# Fitting a helical minibinder to a GerMN domain

A tyrosine on one of the target's strands lies where both helices of the starting binder come to rest. The target is a GerMN domain-containing protein from Verrucomicrobiota, possibly one domain of it, and the binder is a 67-residue minibinder. All structures and binding outcomes here are computed predictions, not measurements.

Target sequence: MKTSLLCVLLGLFTLGMGGKPPVAIRFYVEGNRQDTETFSSPVHLENPPRDAFIEKIPVINERMIRAIYPFQAANGTWGCSFKLDEDGRISLDTFSGSRRGSSVVAMLSTQKHTRKVIDMVIDKQISDGVITIPYGLTELEISFLTKEFPVLGQSKNKKKKKETPSEEHPASPES

Starting binder: QEEEEEEEEERLFEQFNKAFQQFAQQVVQRNGGPQSPEAQRELQRGYHEFSSQLMAAFERRERRQQQ

Co-folded model of the target and the binder:
Amino acid sequence: MKTSLLCVLLGLFTLGMGGKPPVAIRFYVEGNRQDTETFSSPVHLENPPRDAFIEKIPVINERMIRAIYPFQAANGTWGCSFKLDEDGRISLDTFSGSRRGSSVVAMLSTQKHTRKVIDMVIDKQISDGVITIPYGLTELEISFLTKEFPVLGQSKNKKKKKETPSEEHPASPES
Amino acid sequence: QEEEEEEEEERLFEQFNKAFQQFAQQVVQRNGGPQSPEAQRELQRGYHEFSSQLMAAFERRERRQQQ
């Protein structure tokens, strides 16, 4: 039904069927009680423990992430910091300034599962475009993230801004 | 030159990771473990601050390389 003959022919050039990313990471802000029916979903928070609602539209999604910095957390799990693009920076600055006292929830989706990684109270405005999951990620989840996003501290890897040089022709130094 | 910049970036990254882990170790020792609410709050703030500084440093270096 969604498969057309034209899509088959163009599959080599258009990646519209390129598939889902193996991991998606999204951040949601706690919603108001009055918005619970249409615009919010129930969630159990742990910091501090309580039942709440989060807005259904994420304030930060994986398309806003330019780079990541994974690290081992002191509690034996992994954390990860995310450098956002300009849209993400503005969103983070806005909600972190206007929603102090509310929580933000990080949700991680793999092809089979979506789970809450952590909830954190928004306690200050953040204007530098960096949002951090301080712990709660597994090593496997980190491996998916590092395959999907550029990792800080890795050299100019092959797929970043410039195509890898063709080694047969090192004379592409015009840049 | 590109190799030199790459080595410098790796050195910066390693120094930052080392400071980062030392900070985490201090917080854990100061609070008697990583699980207390105080320890977790300190770690969250510190991880954010360290990550922000590292990302700012890499962003400055990327700008220089684009020129």

That tyrosine is Tyr69, met by the binder's Phe13, Asn17 and Phe20 from helix 1 and Leu54 from helix 2. Helix 2 supplies most of the interface. Each trial modifies the running best and is compared with it.

## Trial 1: Gln40 to His

The binder's Gln40, in helix 2, lies against the target's Tyr135 and hydrogen-bonds to it. What happens with histidine here?

Prediction: The design ranks better and becomes the running best. His40 keeps both interactions and also reaches the target's Asn47 and Ile118. Its flat, polar ring probably covers more surface while still supplying a hydrogen bond.

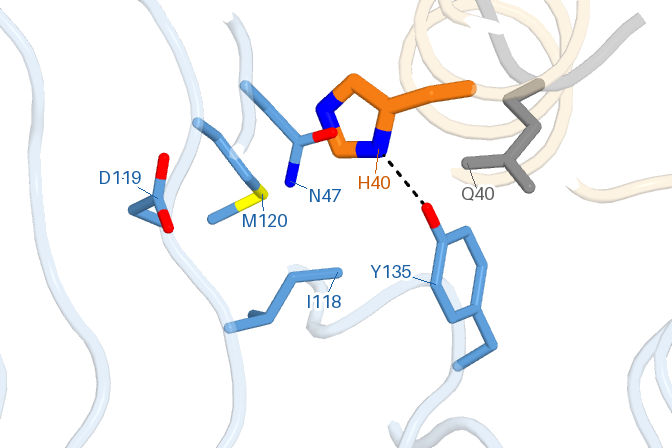
Gln40 to His near target Asn47, Ile118 and Tyr135, with the old side chain gray, the new one orange and target residues blue. Only one of the repeated predictions is pictured each time, with dashes for its possible hydrogen bonds; the description keeps to bonds found in a majority of the models.

## Trial 2: Gln44 to Glu and Glu62 to Arg

In helix 2, the binder's Gln44 touches the target's Met120 and hydrogen-bonds to the backbone of Val121, while binder Glu62 forms a salt bridge with target Lys158. How do these two changes of charge fare?

Prediction: The pair ranks far worse and is dropped. No reliable bound arrangement emerges. Glu44 may bring an unwelcome charge against Met120, and Arg62 may repel Lys158, but their effects cannot be separated.

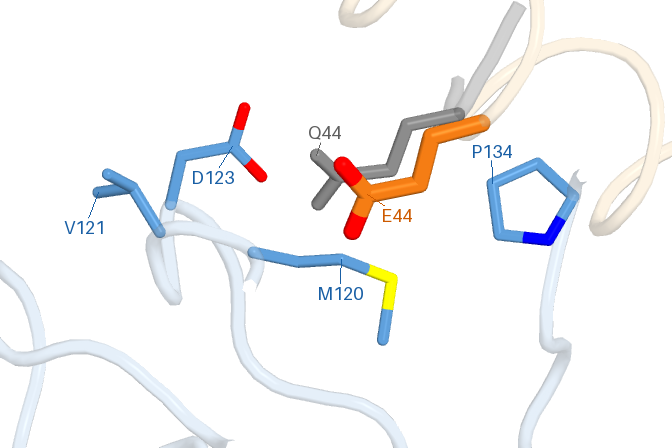
Gln44 to Glu, with target Met120, Val121, Asp123 and Pro134.

## Trial 3: Ser51 to Phe

Midway along helix 2, the binder's Ser51 hydrogen-bonds to the target's Ser81 on a strand. What does phenylalanine do in its place?

Prediction: It ranks far worse, so serine stays. The binder is no longer placed with confidence. Phenylalanine cannot make the hydrogen bond and is probably too bulky where the helix lies close to the strands.

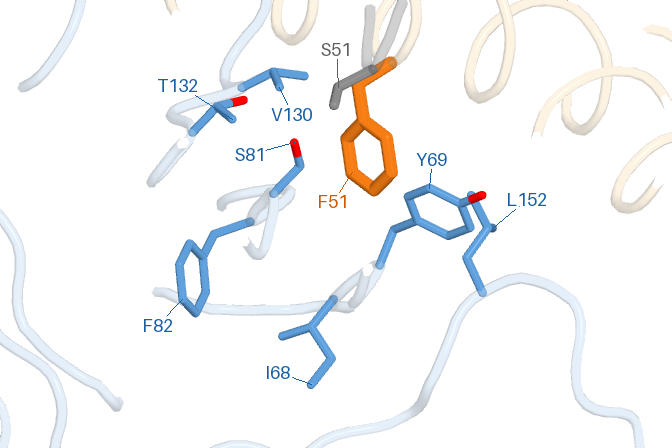
Ser51 to Phe, with target residues including Tyr69, Ser81, Val130 and Thr132.

## Trial 4: Phe20 to Met

The binder's Phe20, in helix 1, rests against the target's Tyr69 and Phe71. How does a flexible chain compare with a ring?

Prediction: Methionine ranks better and is carried forward. It touches the same aromatic residues, although binder Asn17 loses its hydrogen bond to Tyr69 and other helix 1 contacts lapse. The contacts do not explain the gain; perhaps methionine adapts more easily to the rings.

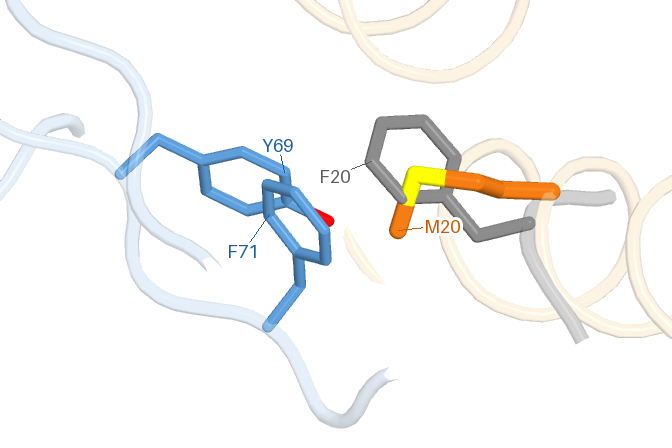
Phe20 to Met, with target Tyr69 and Phe71.

## Trial 5: Met55 to Phe

The binder's Met55, in helix 2, contacts the target's Ser81, Lys83, Val130 and Leu152. What follows when it becomes aromatic?

Prediction: This replacement ranks better and joins the running best. Phe55 retains those partners and adds the target's Ala67, Ile68 and Tyr69. The broad ring seems to fill this largely nonpolar patch more completely.

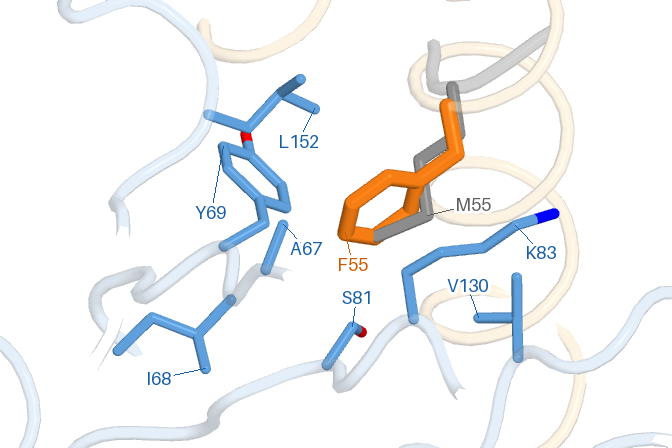
Met55 to Phe, with target Ala67, Ile68, Tyr69, Ser81, Lys83, Val130 and Leu152.

## Trial 6: Arg41 to Gln

The binder's Arg41, in helix 2, only grazes the target's Asp123. Does its positive charge matter?

Prediction: The ranking is about the same, and arginine stays. Gln41 has no lasting contact with the target, suggesting that the original encounter contributes little.

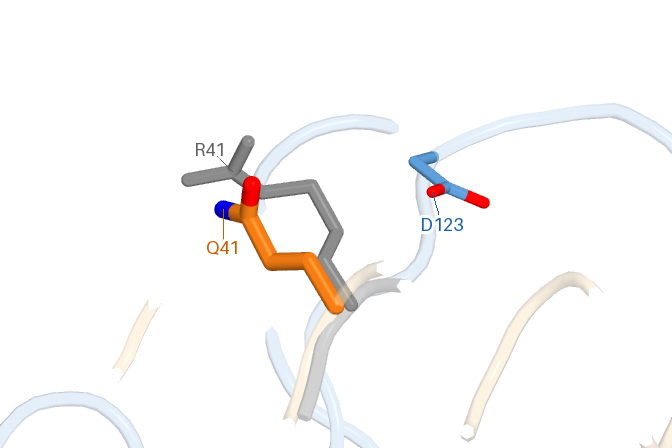
Arg41 to Gln, with target Asp123.

## Trial 7: Tyr47 to Leu

From helix 2, the binder's Tyr47 lies against the target's Phe71, Ala73 and Pro134 and hydrogen-bonds to the backbone of Ala74. How does leucine compare?

Prediction: Leucine ranks worse and is set aside. It still meets Phe71 and Pro134 but loses Ala73 and the hydrogen bond. The binder's Gln21 also loses its bond to the backbone of target Gln72. Tyrosine's reach and hydroxyl likely both help seat the binder.

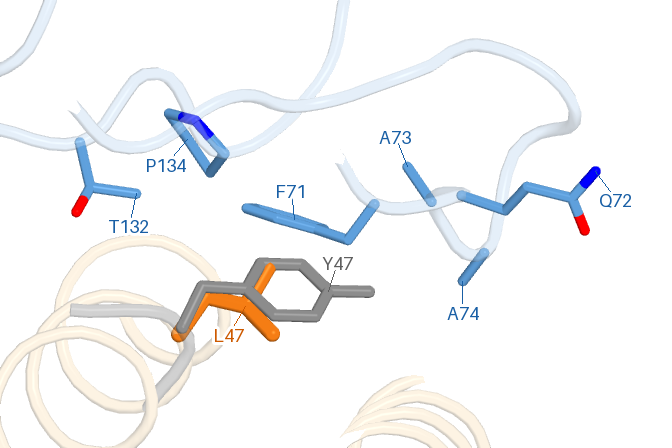
Tyr47 to Leu, with target residues including Phe71, Ala73, Ala74 and Pro134.

## Trial 8: Glu9 to Val

The binder's Glu9, early in helix 1, has no persistent partner on the target. What does a nonpolar side chain change?

Prediction: The design ranks about level, and Glu9 remains. Valine finds no partner either, so its hydrophobic surface probably has nothing to bury itself against.

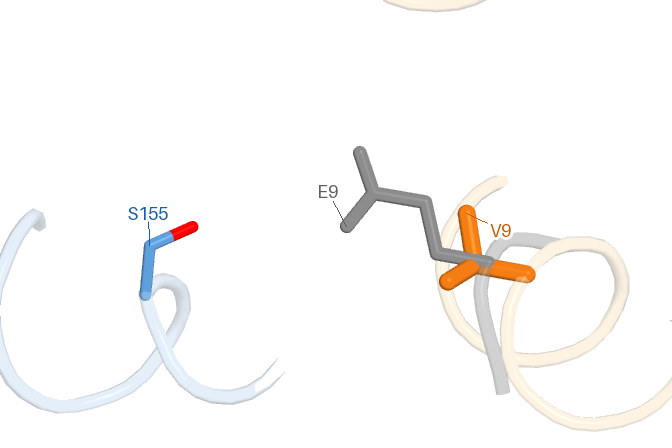
Glu9 to Val, with target Ser155.

## Trial 9: Phe13 to Ile and Arg45 to His

The binder's Phe13, in helix 1, leans on the target's Tyr69. Binder Arg45, in helix 2, forms a salt bridge with target Asp123. What comes of shrinking both?

Prediction: Together they rank better, and both are kept. Ile13 only brushes the target's Tyr69, Leu152 and Gly153, while His45 sits against Asp123 and hydrogen-bonds to it. Histidine may fit that loop more snugly, or isoleucine may let helix 1 settle; neither can take the credit alone.

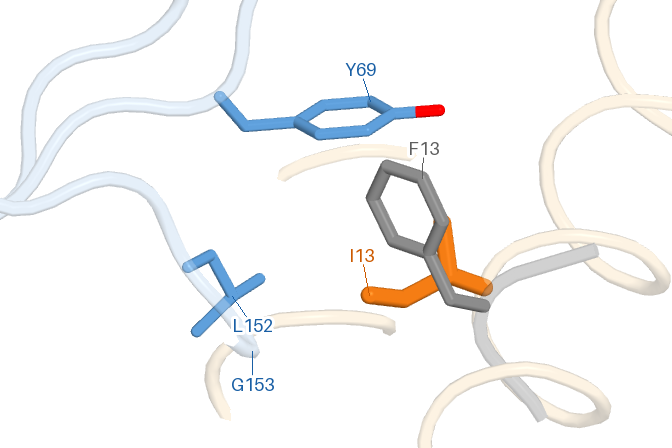
Phe13 to Ile, with target Tyr69, Leu152 and Gly153.

## Trial 10: Phe58 to Ile

Late in helix 2, the binder's Phe58 covers the target's Leu152 and Gly153. How does isoleucine perform?

Prediction: The ranking hardly moves, and Phe58 is retained. Ile58 loses Gly153 but keeps Leu152, which may be all the nonpolar contact this position needs.

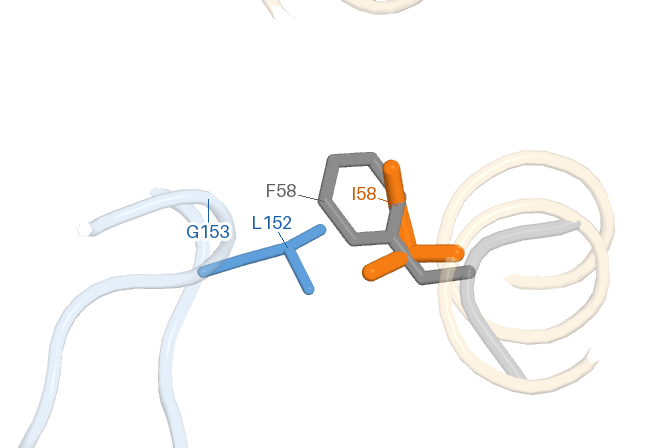
Phe58 to Ile, with target Leu152 and Gly153.

## Trial 11: Ala24 to Gly and Arg41 to Gln

The binder's Ala24, in helix 1, lightly touches the target's Ala74, and binder Arg41 skims target Asp123. What happens when both are trimmed?

Prediction: The pair ranks about the same and is not adopted. Gly24 still grazes Ala74, Gln41 has no steady partner, and binder Gln21 loses its hydrogen bond to target Gln72. These contacts appear peripheral.

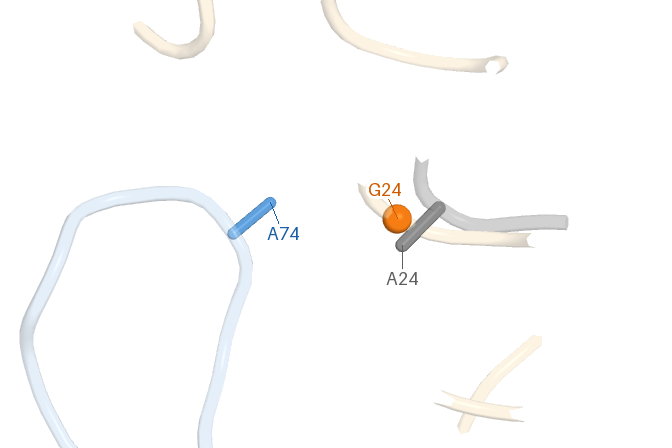
Ala24 to Gly, with target Ala74.

## Trial 12: Ala19 to Arg and Ser52 to Ala

The binder's Ala19, in helix 1, makes no regular target contact. Binder Ser52, in helix 2, hydrogen-bonds to the target's Asp128. How does this combination fare?

Prediction: There is no clear change in rank, so the running best stands. Arg19 finds no partner, and Ala52 faintly touches the target's Asp128 and Val130. Binder His48 leaves target Ile126 and hydrogen-bonds to Asp128, possibly compensating for the serine.

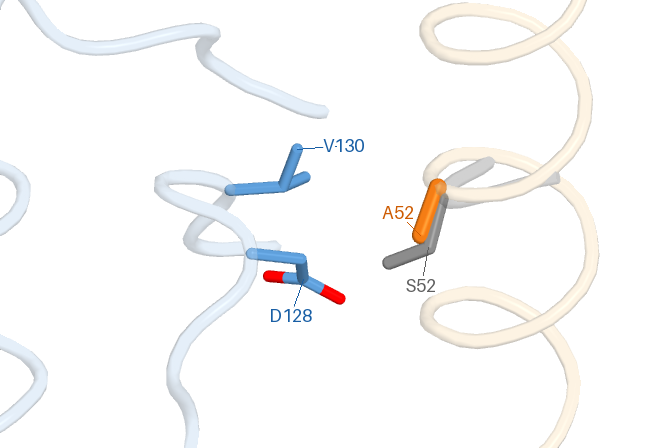
Ser52 to Ala, with target Asp128 and Val130.

## Trial 13: Ser52 to Ala

Now only the binder's Ser52 changes, giving up the hydroxyl that bonds to target Asp128. What is its effect alone?

Prediction: Again the design ranks about the same, and serine stays. Ala52 rests against target Val130, and binder His48 again takes up Asp128. Binder Glu49 loses its salt bridge with target Lys124, while binder Arg41 gains one with target Asp123. This polar edge seems able to trade partners at little cost.

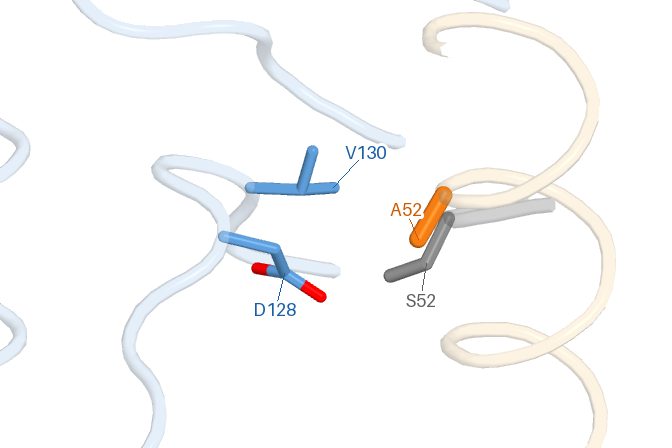
Ser52 to Ala as a single replacement, with target Asp128 and Val130.

## Trial 14: Gln44 to Leu and Phe58 to Ile

The binder's Gln44 meets the target's Met120 and bonds to the Val121 backbone, and binder Phe58 covers target Leu152 and Gly153. What do aliphatic side chains do at both positions?

Prediction: They rank roughly level with the running best and are not kept. Leu44 contacts Met120 and Pro134, and Ile58 holds Leu152. Added nonpolar contact may offset the lost hydrogen bond, which suggests that losing this bond would not by itself explain trial 2.

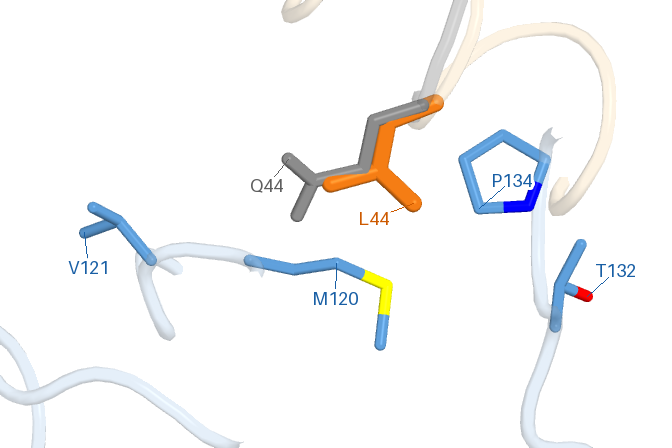
Gln44 to Leu, with target Met120, Val121, Thr132 and Pro134.

## Trial 15: Glu9 to Gln

In the running best, the binder's Glu9 just brushes the target's Gly153. Does neutralizing it make a difference?

Prediction: The rank is essentially unchanged, and glutamate remains. Gln9 makes the same faint contact. As with valine, the position seems too marginal for its chemistry to count.

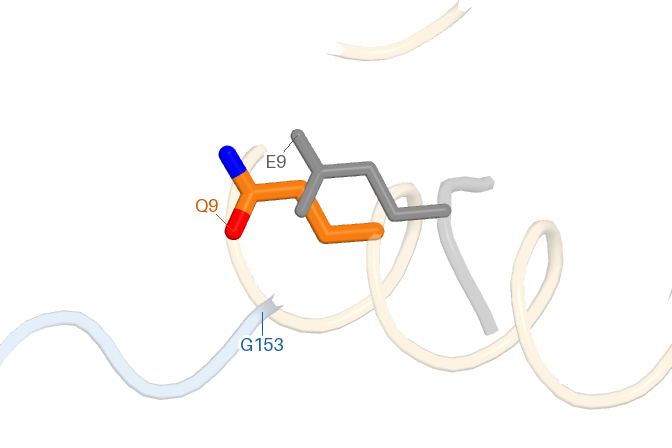
Glu9 to Gln, with target Gly153.

## Trial 16: Leu43 to Val

The binder's Leu43, in helix 2, sits against the target's Ala74. What does a shorter hydrophobic side chain do?

Prediction: Valine ranks far worse, and leucine is kept. Val43 touches target Tyr135 instead of Ala74. That swap hardly explains so large a drop, though valine's shorter reach and poorer helix-forming tendency may disturb the binder's own packing.

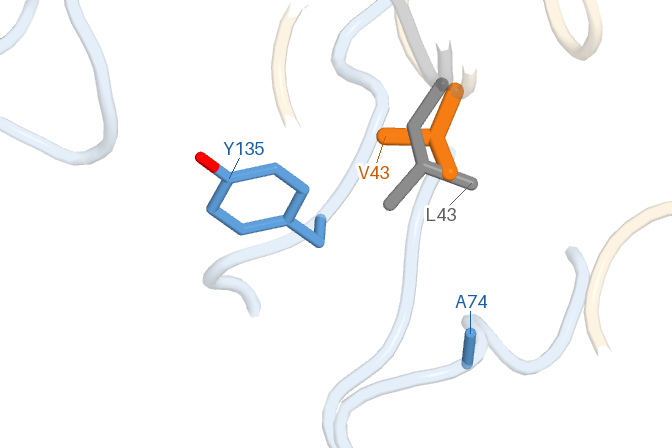
Leu43 to Val, with target Ala74 and Tyr135.

## The final design and what the target wants

The overall best is the design from trial 9, carrying Phe13 to Ile, Phe20 to Met, Gln40 to His, Arg45 to His and Met55 to Phe. It ranks far better than the start, and its interface is predicted with confidence.

Final binder: QEEEEEEEEERLIEQFNKAMQQFAQQVVQRNGGPQSPEAHRELQHGYHEFSSQLFAAFERRERRQQQ

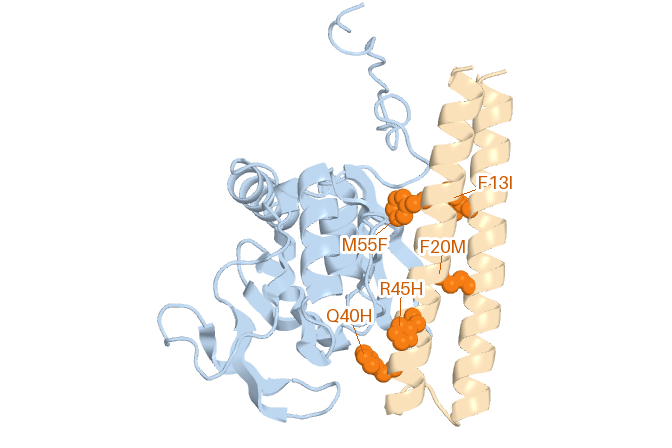
The final complex, with the target pale blue, the binder pale orange and side chains that differ from the start as orange spheres.

The predictions favor an interface carried by helix 2. They prefer histidine at binder position 40 beside target Tyr135, leucine at 43 against Ala74, tyrosine at 47 reaching from Phe71 to the Ala74 backbone, small serine at 51 facing Ser81, and phenylalanine at 55 among Tyr69, Val130 and Leu152. In helix 1 they favor methionine at 20 against Phe71. Ile13 and His45 are supported only as a pair.

Binder positions 9, 19, 24, 41 and 52 tolerate the replacements tried, as do 44 with leucine and 58 with isoleucine. The predictions argue against a bulky ring at 51, shortening Leu43 or Tyr47, and combining Glu44 with Arg62.